# Fitting a nanobody to a DUF3888 protein

How does a binder cover exposed hydrophobic side chains while satisfying the charged and polar groups beside them? That is the problem at this site on a DUF3888 domain-containing protein from Bacillales, where leucines and phenylalanines lie among acidic residues on helices and loops.

The target: MRRPSILLVSITLLFLITTKVYSQDELTREKLLEETLLVRFDPTILEITDKLFMCERIIDIKRVDGDRKHEITIEVVTFEQAHSPPYDLFRITLIDTPSEINVINVKRARNLSTEQLNKHCGFKEGDM

The starting nanobody: QVQLVESGGGLVQPGGSLRLSCAASGSTYGIRLMGWYRQAPGEQRESVASMFLGFHEIYADSVKGRFTISRDNAKNTVALQMNSLKPEDTAVYYCHALEATDYGREDYWGQGTQVTVSS

Structure prediction before any mutation:
């Protein structure tokens, strides 16, 4: 009965190591890509909300017409100076192209409760 | 923990100028909002000027045209140029910073620097 060679065991271990590293890199890269894309939209978001905002996230991305035009839906929570209420939730849908960013829909939920704010922003109870 | 180091306060005559500086250190995340509040004796602390997201300047009506907030070349540093100072600008000025975290907000305050505008 032949035991597996040291070479076969080493190849298997290398595949496990590379798979683990690749998976971790994808998770980190996905976060960085979202952050990078959100930063691109900061001026557009500010123009729409005309308020300070936090808790921005991309909730949907759709390819519209080829790989140069995307419909992107973003959520942000607005606040007043000194982080005071009211906290409003904005949902902004825009079309992003190489030449321009066009906002096509804006929805606003006013005066979020503490529970809604914590849920949307991931705040721990008592941090507010 | 974010640490804020303020400098630049002092005594000046009416019509004079001062420049405040504030440097933030110890941030693990980005500083989303950084700026200045002030408090005169017996008064509420009020916002003076802020920089949001590194590009958007916000001013109190009472200081528009006289004060300018700017981002220094150093990372996480803001300056407040105060021109045409008036006696009513006399207050303790506090640096304020908001760090963006996964948990939303963390507010930090400097210890304050006295600005006195007097003949």
């Amino acid at each position: 009965m032949r035991r597996p060679s040291i070479l076969l065991v080493s190849i298997t271990l290398l595949f496990l190591i590379t798979t683990k590293v690749y998976s971790q890199d994808e998770l980190t890269r996905e976060k960085l890509l979202e952050e990078t894309l959100l930063v691109r939209f900061d001026p557009t978001i500010l123009e729409i909300t005309d308020k300070l905002f936090m808790c921005e996230r991309i909730i949907d991305i759709k390819r519209v017409d080829g790989d140069r035009k995307h419909e992107i839906t973003i959520e942000v929570v607005t606040f007043e100076q000194a982080h005071s209420p009211p906290y409003d939730l904005f949902r902004i849908t825009l079309i992003d192209t190489p030449s321009e960013i066009n906002v096509i829909n804006v929805k606003r939920a006013r005066n979020l409760s503490t529970e809604q704010l914590n849920k949307h922003c991931g705040f721990k109870e008592g941090d507010m | 923990q974010v640490q804020l180091v303020e400098s630049g306060g002092g005594l000046v005559q009416p019509g004079g100028s001062l420049r405040l500086s504030c440097a933030a250190s110890g941030s693990t995340y980005g500083i989303r909002l950084m700026g200045w509040y002030r408090q005169a004796p017996g008064e509420q602390r009020e916002s003076v000027a802020s920089m949001f997201l590194g590009f958007h300047e916000i001013y109190a009506d009472s200081v528009k045209g006289r004060f300018t907030i700017s981002r220094d070349n150093a990372k996480n540093t803001v300056a407040l140029q105060m021109n045409s100072l008036k006696p009513e600008d006399t207050a303790v000025y506090y640096c304020h910073a908001l760090e963006a975290t996964d948990y939303g907000r963390e507010d930090y305050w400097g210890q304050g620097t006295q600005v006195t505008v007097s003949s």

Numbering runs sequentially along each chain, with no antibody scheme. Every structure here is predicted, and every binding outcome is computed from those structures rather than measured.

The nanobody's CDR2 initially lies against target P43, L46, L52 and F53. R32 in CDR1 pairs with target E56, while CDR3 meets target F79 and H83. Each step edits the parent sequence, meaning the best design so far, and is compared with it.

## CDR3 near target F123

Step 1 is G104S, and the variant is predicted to perform better than the parent sequence. This CDR3 position only grazes target F123, whether glycine or serine, though framework Y37 gains a hydrogen bond to target Q81. Serine may restrain a flexible loop, but its own contacts do not explain the gain. G104S is carried forward.

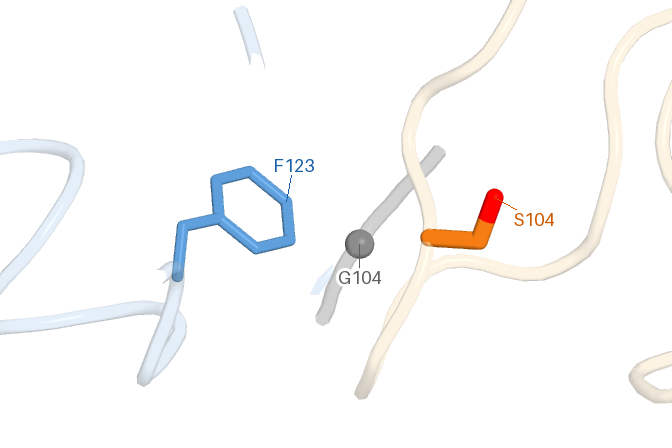
G104S beside target F123, with the old side chain in gray, the new one in orange and target residues in blue. These views use one predicted model apiece and draw its polar contacts as dashes; the text counts only contacts that most of the models share.

## CDR1 and CDR2, from target D42 to E56

Step 2 combines R32K and L53Y. The predicted verdict is a large loss. In the parent, R32 forms a salt bridge with target E56, and binder L53 rests on target D42 and F53. The variant has no reliable docked structure. Lysine keeps the charge, so the bulkier tyrosine is a suspect, but this step cannot separate them. Both are dropped.

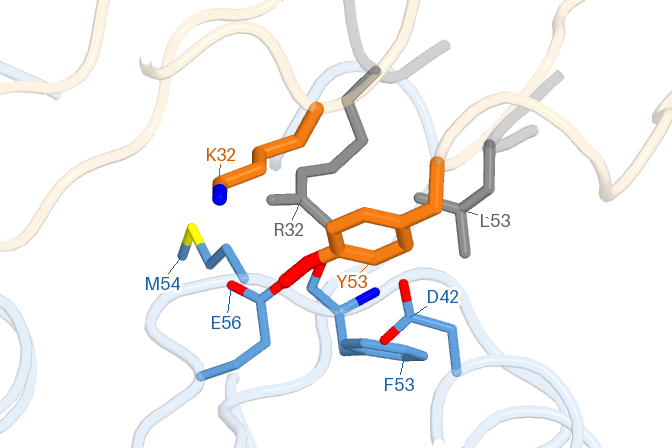
L53Y and R32K with target D42, F53, M54 and E56.

With R32D and F55Y in step 3, the binder is expected to bind far less tightly. It cannot be placed with confidence. Aspartate would set a negative charge near target E56, while tyrosine adds a hydroxyl to the CDR2 ring covering target P43 and L46. Either could contribute, and neither stays.

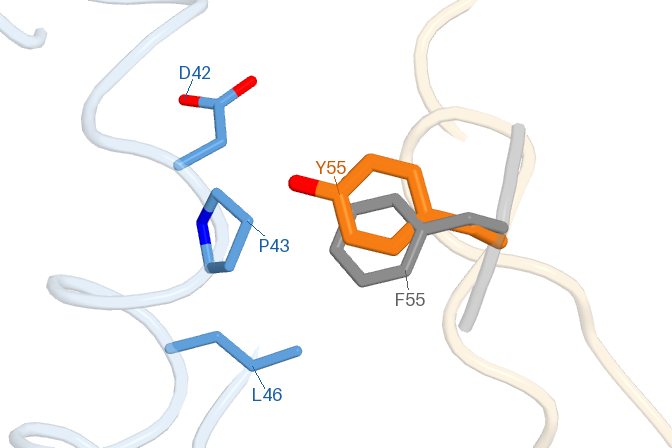
F55Y, laid onto the earlier design's pose, with target D42, P43 and L46.

Step 4's variant, F52P with F55V, engages the target far less strongly than the parent in the model. Binder F52 had spanned target L46, L52 and F53, next to F55 on target P43 and L46. Removing both rings probably leaves this patch poorly covered, and proline may distort CDR2. No dependable pose emerges, and the edits are discarded.

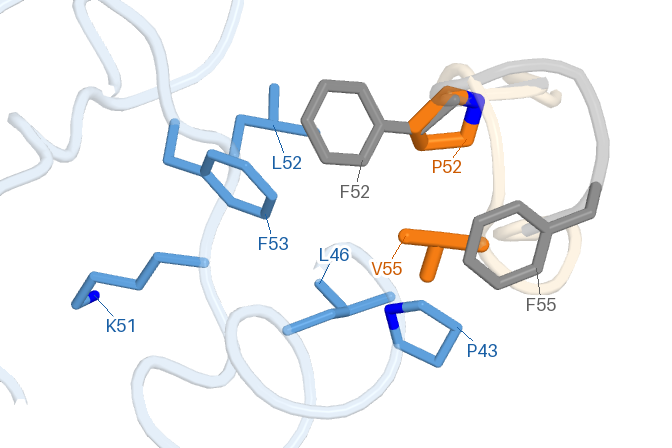
F52P and F55V, laid onto the earlier design's pose, with target P43, L46, K51, L52 and F53.

Step 5 tries F52L and F55L, and is predicted to perform far worse than the parent. Again the placement is uncertain. Leucine preserves hydrophobicity, which suggests that at least one position needs the reach or flat face of a ring. The phenylalanines stay.

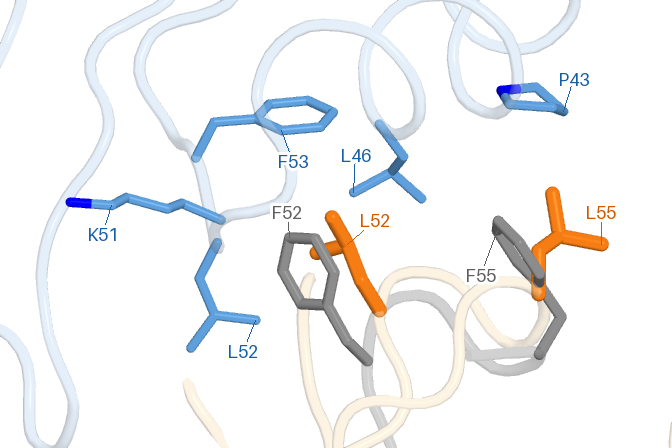
F52L and F55L with target P43, L46, K51, L52 and F53.

Step 6 makes L53F alone. The computed verdict is a large loss, with no trustworthy pose. Binder L53 fits against target D42 and F53, and both aromatic replacements have now appeared in much weaker predictions. The space may be too tight for a ring, so leucine remains.

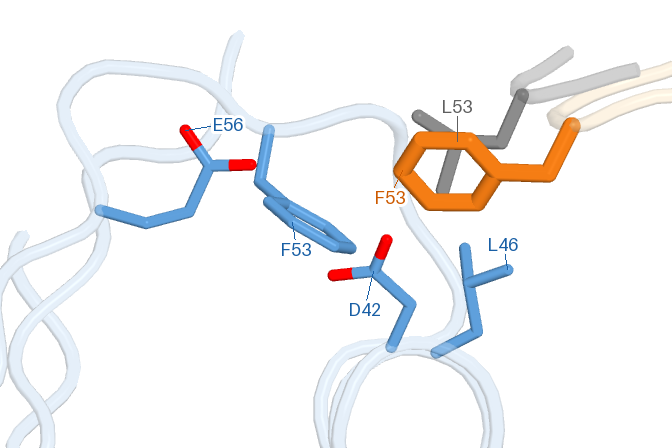
L53F with target D42, L46, F53 and E56.

## CDR2 and the flanks of CDR3

With F55W and L98V in step 7, the modelled binder appears to bind less tightly. W55 still lies on target P43 and L46, and V98 in CDR3 still meets target F79 and H83. Unchanged partners leave the loss unexplained, though a larger ring or a shorter side chain might fit less snugly. Neither edit is kept.

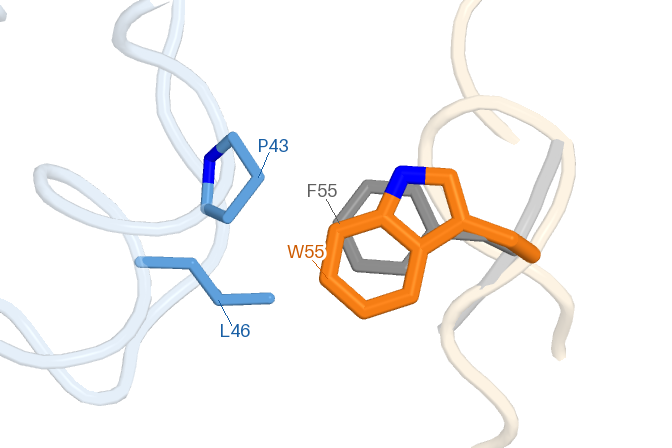
F55W with target P43 and L46.

In step 8, the F52N and D107S variant is predicted to engage the target far less strongly. Its position on the target is unresolved. Asparagine puts a polar amide where a ring covered target L46, L52 and F53, while serine shortens a CDR3 residue that leaned on target A82. The cost cannot be apportioned, and both edits go.

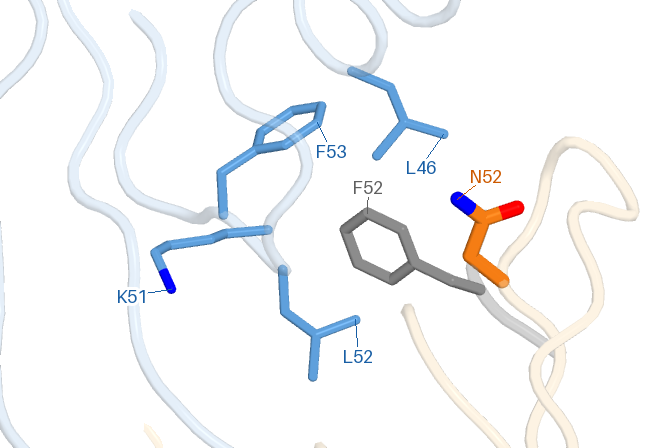
F52N, laid onto the earlier design's pose, with target L46, K51, L52 and F53.

Step 9 tests D107L, which performs far worse than the parent in the prediction, leaving no credible pose. D107 touches target A82 in the parent and was hydrogen-bonded to target H83 in the starting design. Leucine is similar in shape but nonpolar, so the carboxylate may be what matters. D107 stays.

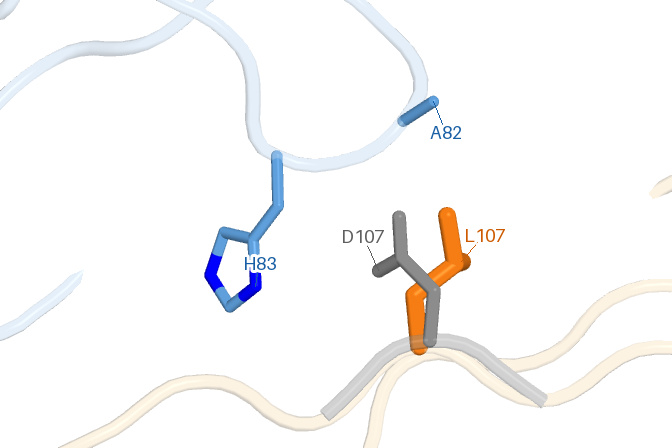
D107L, laid onto the earlier design's pose, with target A82 and H83.

## Around target M54

Step 10 pairs A100V with E106R in CDR3. The predicted verdict is a gain. A100 had no lasting contact, whereas valine reaches target M54 and F123. E106 brushed target H83, and arginine has no stable partner here. Binder R32, I58 and S104 gain packing on target M54, L52 and D127 respectively, while Y37 loses its bond to target Q81. Added hydrophobic contact and less negative charge are both plausible causes. The pair joins the parent sequence.

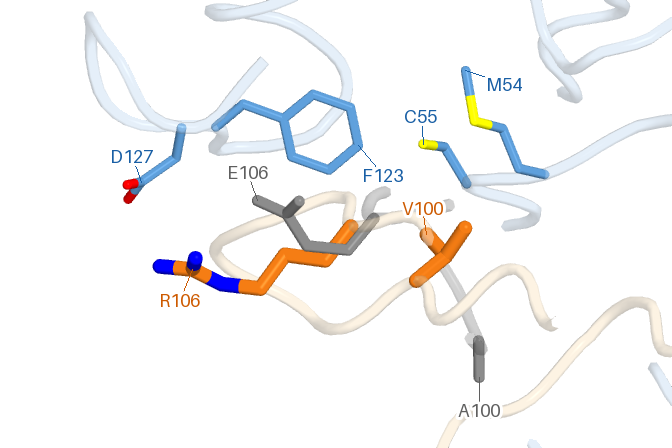
A100V and E106R with target M54, C55, F123 and D127.

With R32K and Y103K in step 11, the binder is expected to bind about as tightly as the parent. K32 keeps the salt bridge to target E56 but loses arginine's packing on target M54. In CDR3, Y103 skimmed target G122, F123, K124 and D127, whereas K103 makes a backbone-to-backbone hydrogen bond with target K124. Lysine seems workable at 32, though the edits could offset each other. The parent stands.

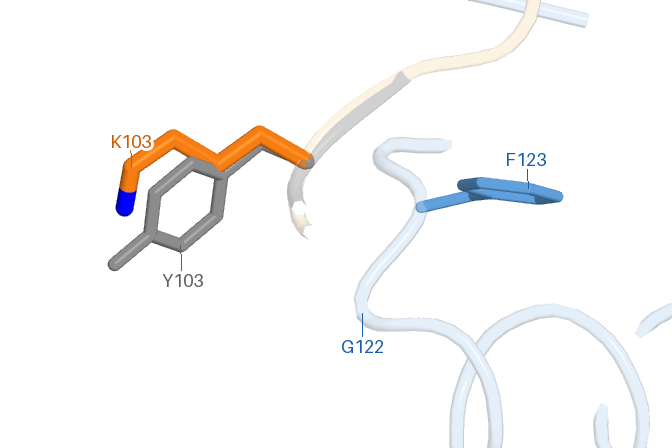
Y103K with target G122 and F123.

Step 12's R32Y variant engages the target far less strongly in the model, and no convincing complex forms. Tyrosine could conceivably pack on target M54, but cannot form a salt bridge with E56. This lone edit points to a need for positive charge, and R32 remains.

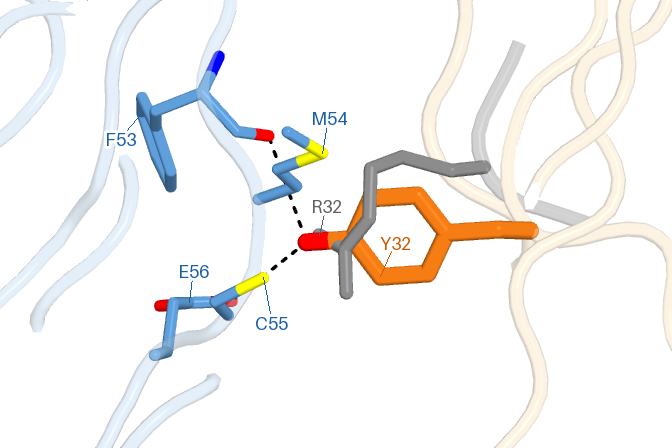
R32Y with target F53, M54, C55 and E56.

Step 13 combines R32L and Y103T, and is predicted to perform far worse than the parent. Its pose is unreliable. Losing the charge opposite target E56 fits the earlier results, although replacing the lightly touching Y103 with threonine may also matter. Both edits are dropped.

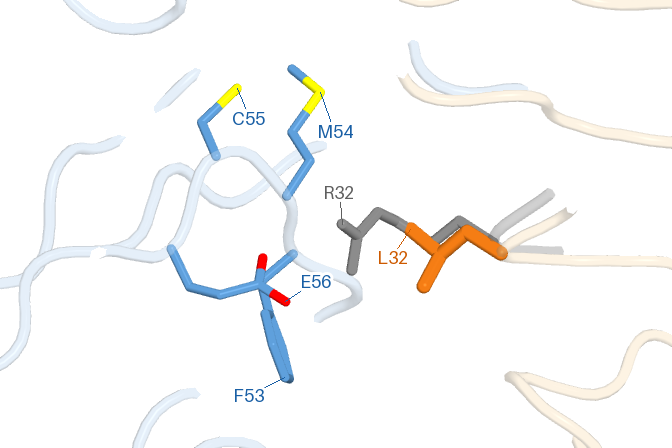
R32L, laid onto the earlier design's pose, with target F53, M54, C55 and E56.

## CDR3 between target H83 and the C-terminal loop

Step 14 makes Y103K and R105A. The computed verdict is a gain. K103 skims the same target residues as tyrosine did. R105 had packed on target M54, H83, Y87 and F123, hydrogen-bonding to H83 and Y87. Alanine keeps only F123 and adds a backbone-to-backbone hydrogen bond with target D127.

Elsewhere, binder Y29 loses a hydrogen bond to target E35, and binder I58 and V100 lose packing on target L52 and F123 respectively. A small residue at 105 may let the backbones settle together, but neither edit is tested alone. Both are carried forward.

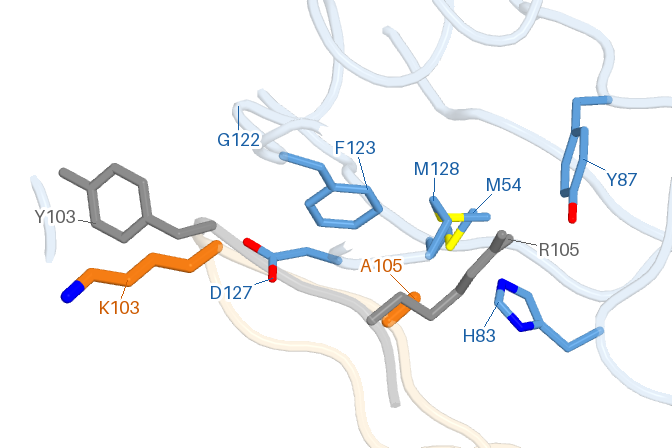
R105A and Y103K with target M54, H83, Y87, G122, F123, D127 and M128.

With I58N and A105S in step 15, predicted binding is less tight. I58 in CDR2 grazed target L52 and Q81, and asparagine grazes only L52. S105 keeps target F123 but trades the backbone bond with target D127 for a hydrogen bond to H83, while binder F55 gains contact with target D42. That trade, or the added polarity at 58, may be costly. Neither edit stays.

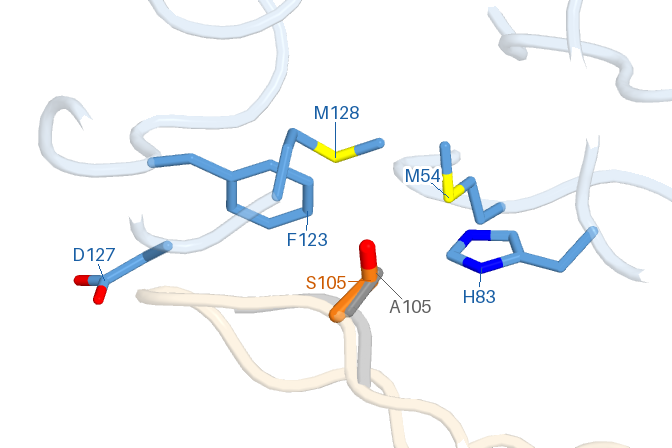
A105S with target M54, H83, F123, D127 and M128.

Step 16's variant, L98R with D102E, is predicted to engage the target far less strongly than the parent. R98 keeps leucine's contact with target F79 but loses H83. D102 in CDR3 brushed target C121, G122 and F123, whereas glutamate packs against target K31 and forms a salt bridge with it. Binder I58 regains target L52, but R32 loses a hydrogen bond to the backbone of target F53. A charge at the snug-looking 98 site may outweigh the new bridge. Both edits are discarded.

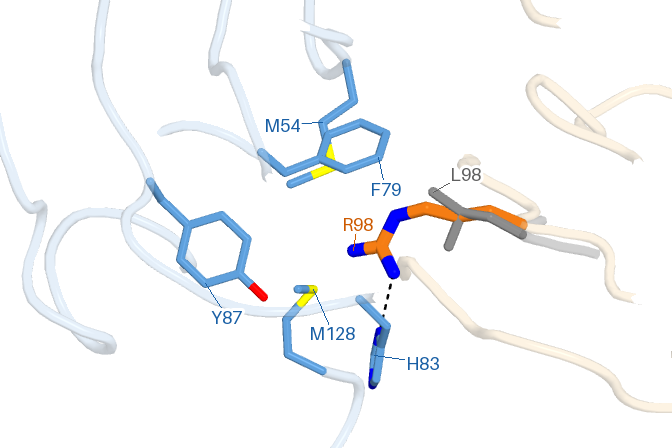
L98R with target M54, F79, H83, Y87 and M128.

## What this target wants

The best design comes from step 14 and carries A100V, Y103K, G104S, R105A and E106R. It is predicted to bind far better than the start, with a confidently modelled interface.

Its sequence: QVQLVESGGGLVQPGGSLRLSCAASGSTYGIRLMGWYRQAPGEQRESVASMFLGFHEIYADSVKGRFTISRDNAKNTVALQMNSLKPEDTAVYYCHALEVTDKSARDYWGQGTQVTVSS

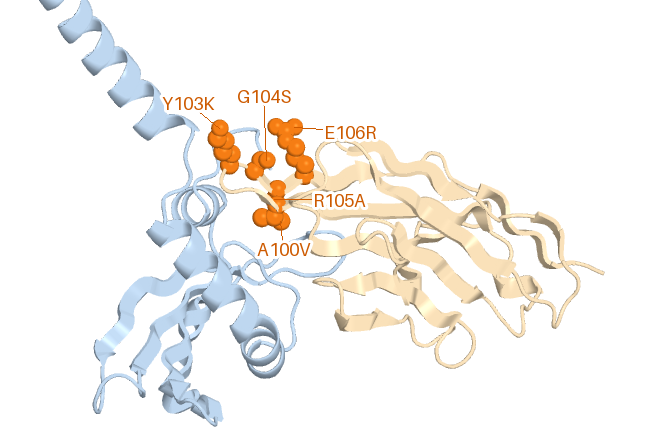
The final complex, with the target in pale blue, the binder in pale orange and side chains that differ from the start as orange spheres.

The predictions favor a positive side chain at binder position 32, facing target E56. Arginine also reaches target M54 and the F53 backbone. They favor keeping binder F52 and F55 over the hydrophobic patch of target P43, L46, L52 and F53, with leucine at binder 53. Binder L33 and H56 border this patch, while framework Y37 and S47 hydrogen-bond to target A82 and Q81 respectively.

In CDR3, the favored arrangement has L98 on target F79 and H83, D107 hydrogen-bonded to target H83, and V100 on target M54. Small residues at 104 and 105 lie against target D127, which forms a salt bridge with R106 in the final model.

The predictions argue against neutral or acidic residues at 32, a ring at 53, leucine at 107 and shrinking both CDR2 phenylalanines. Replacing L98 also looks risky, though that evidence comes only from paired edits.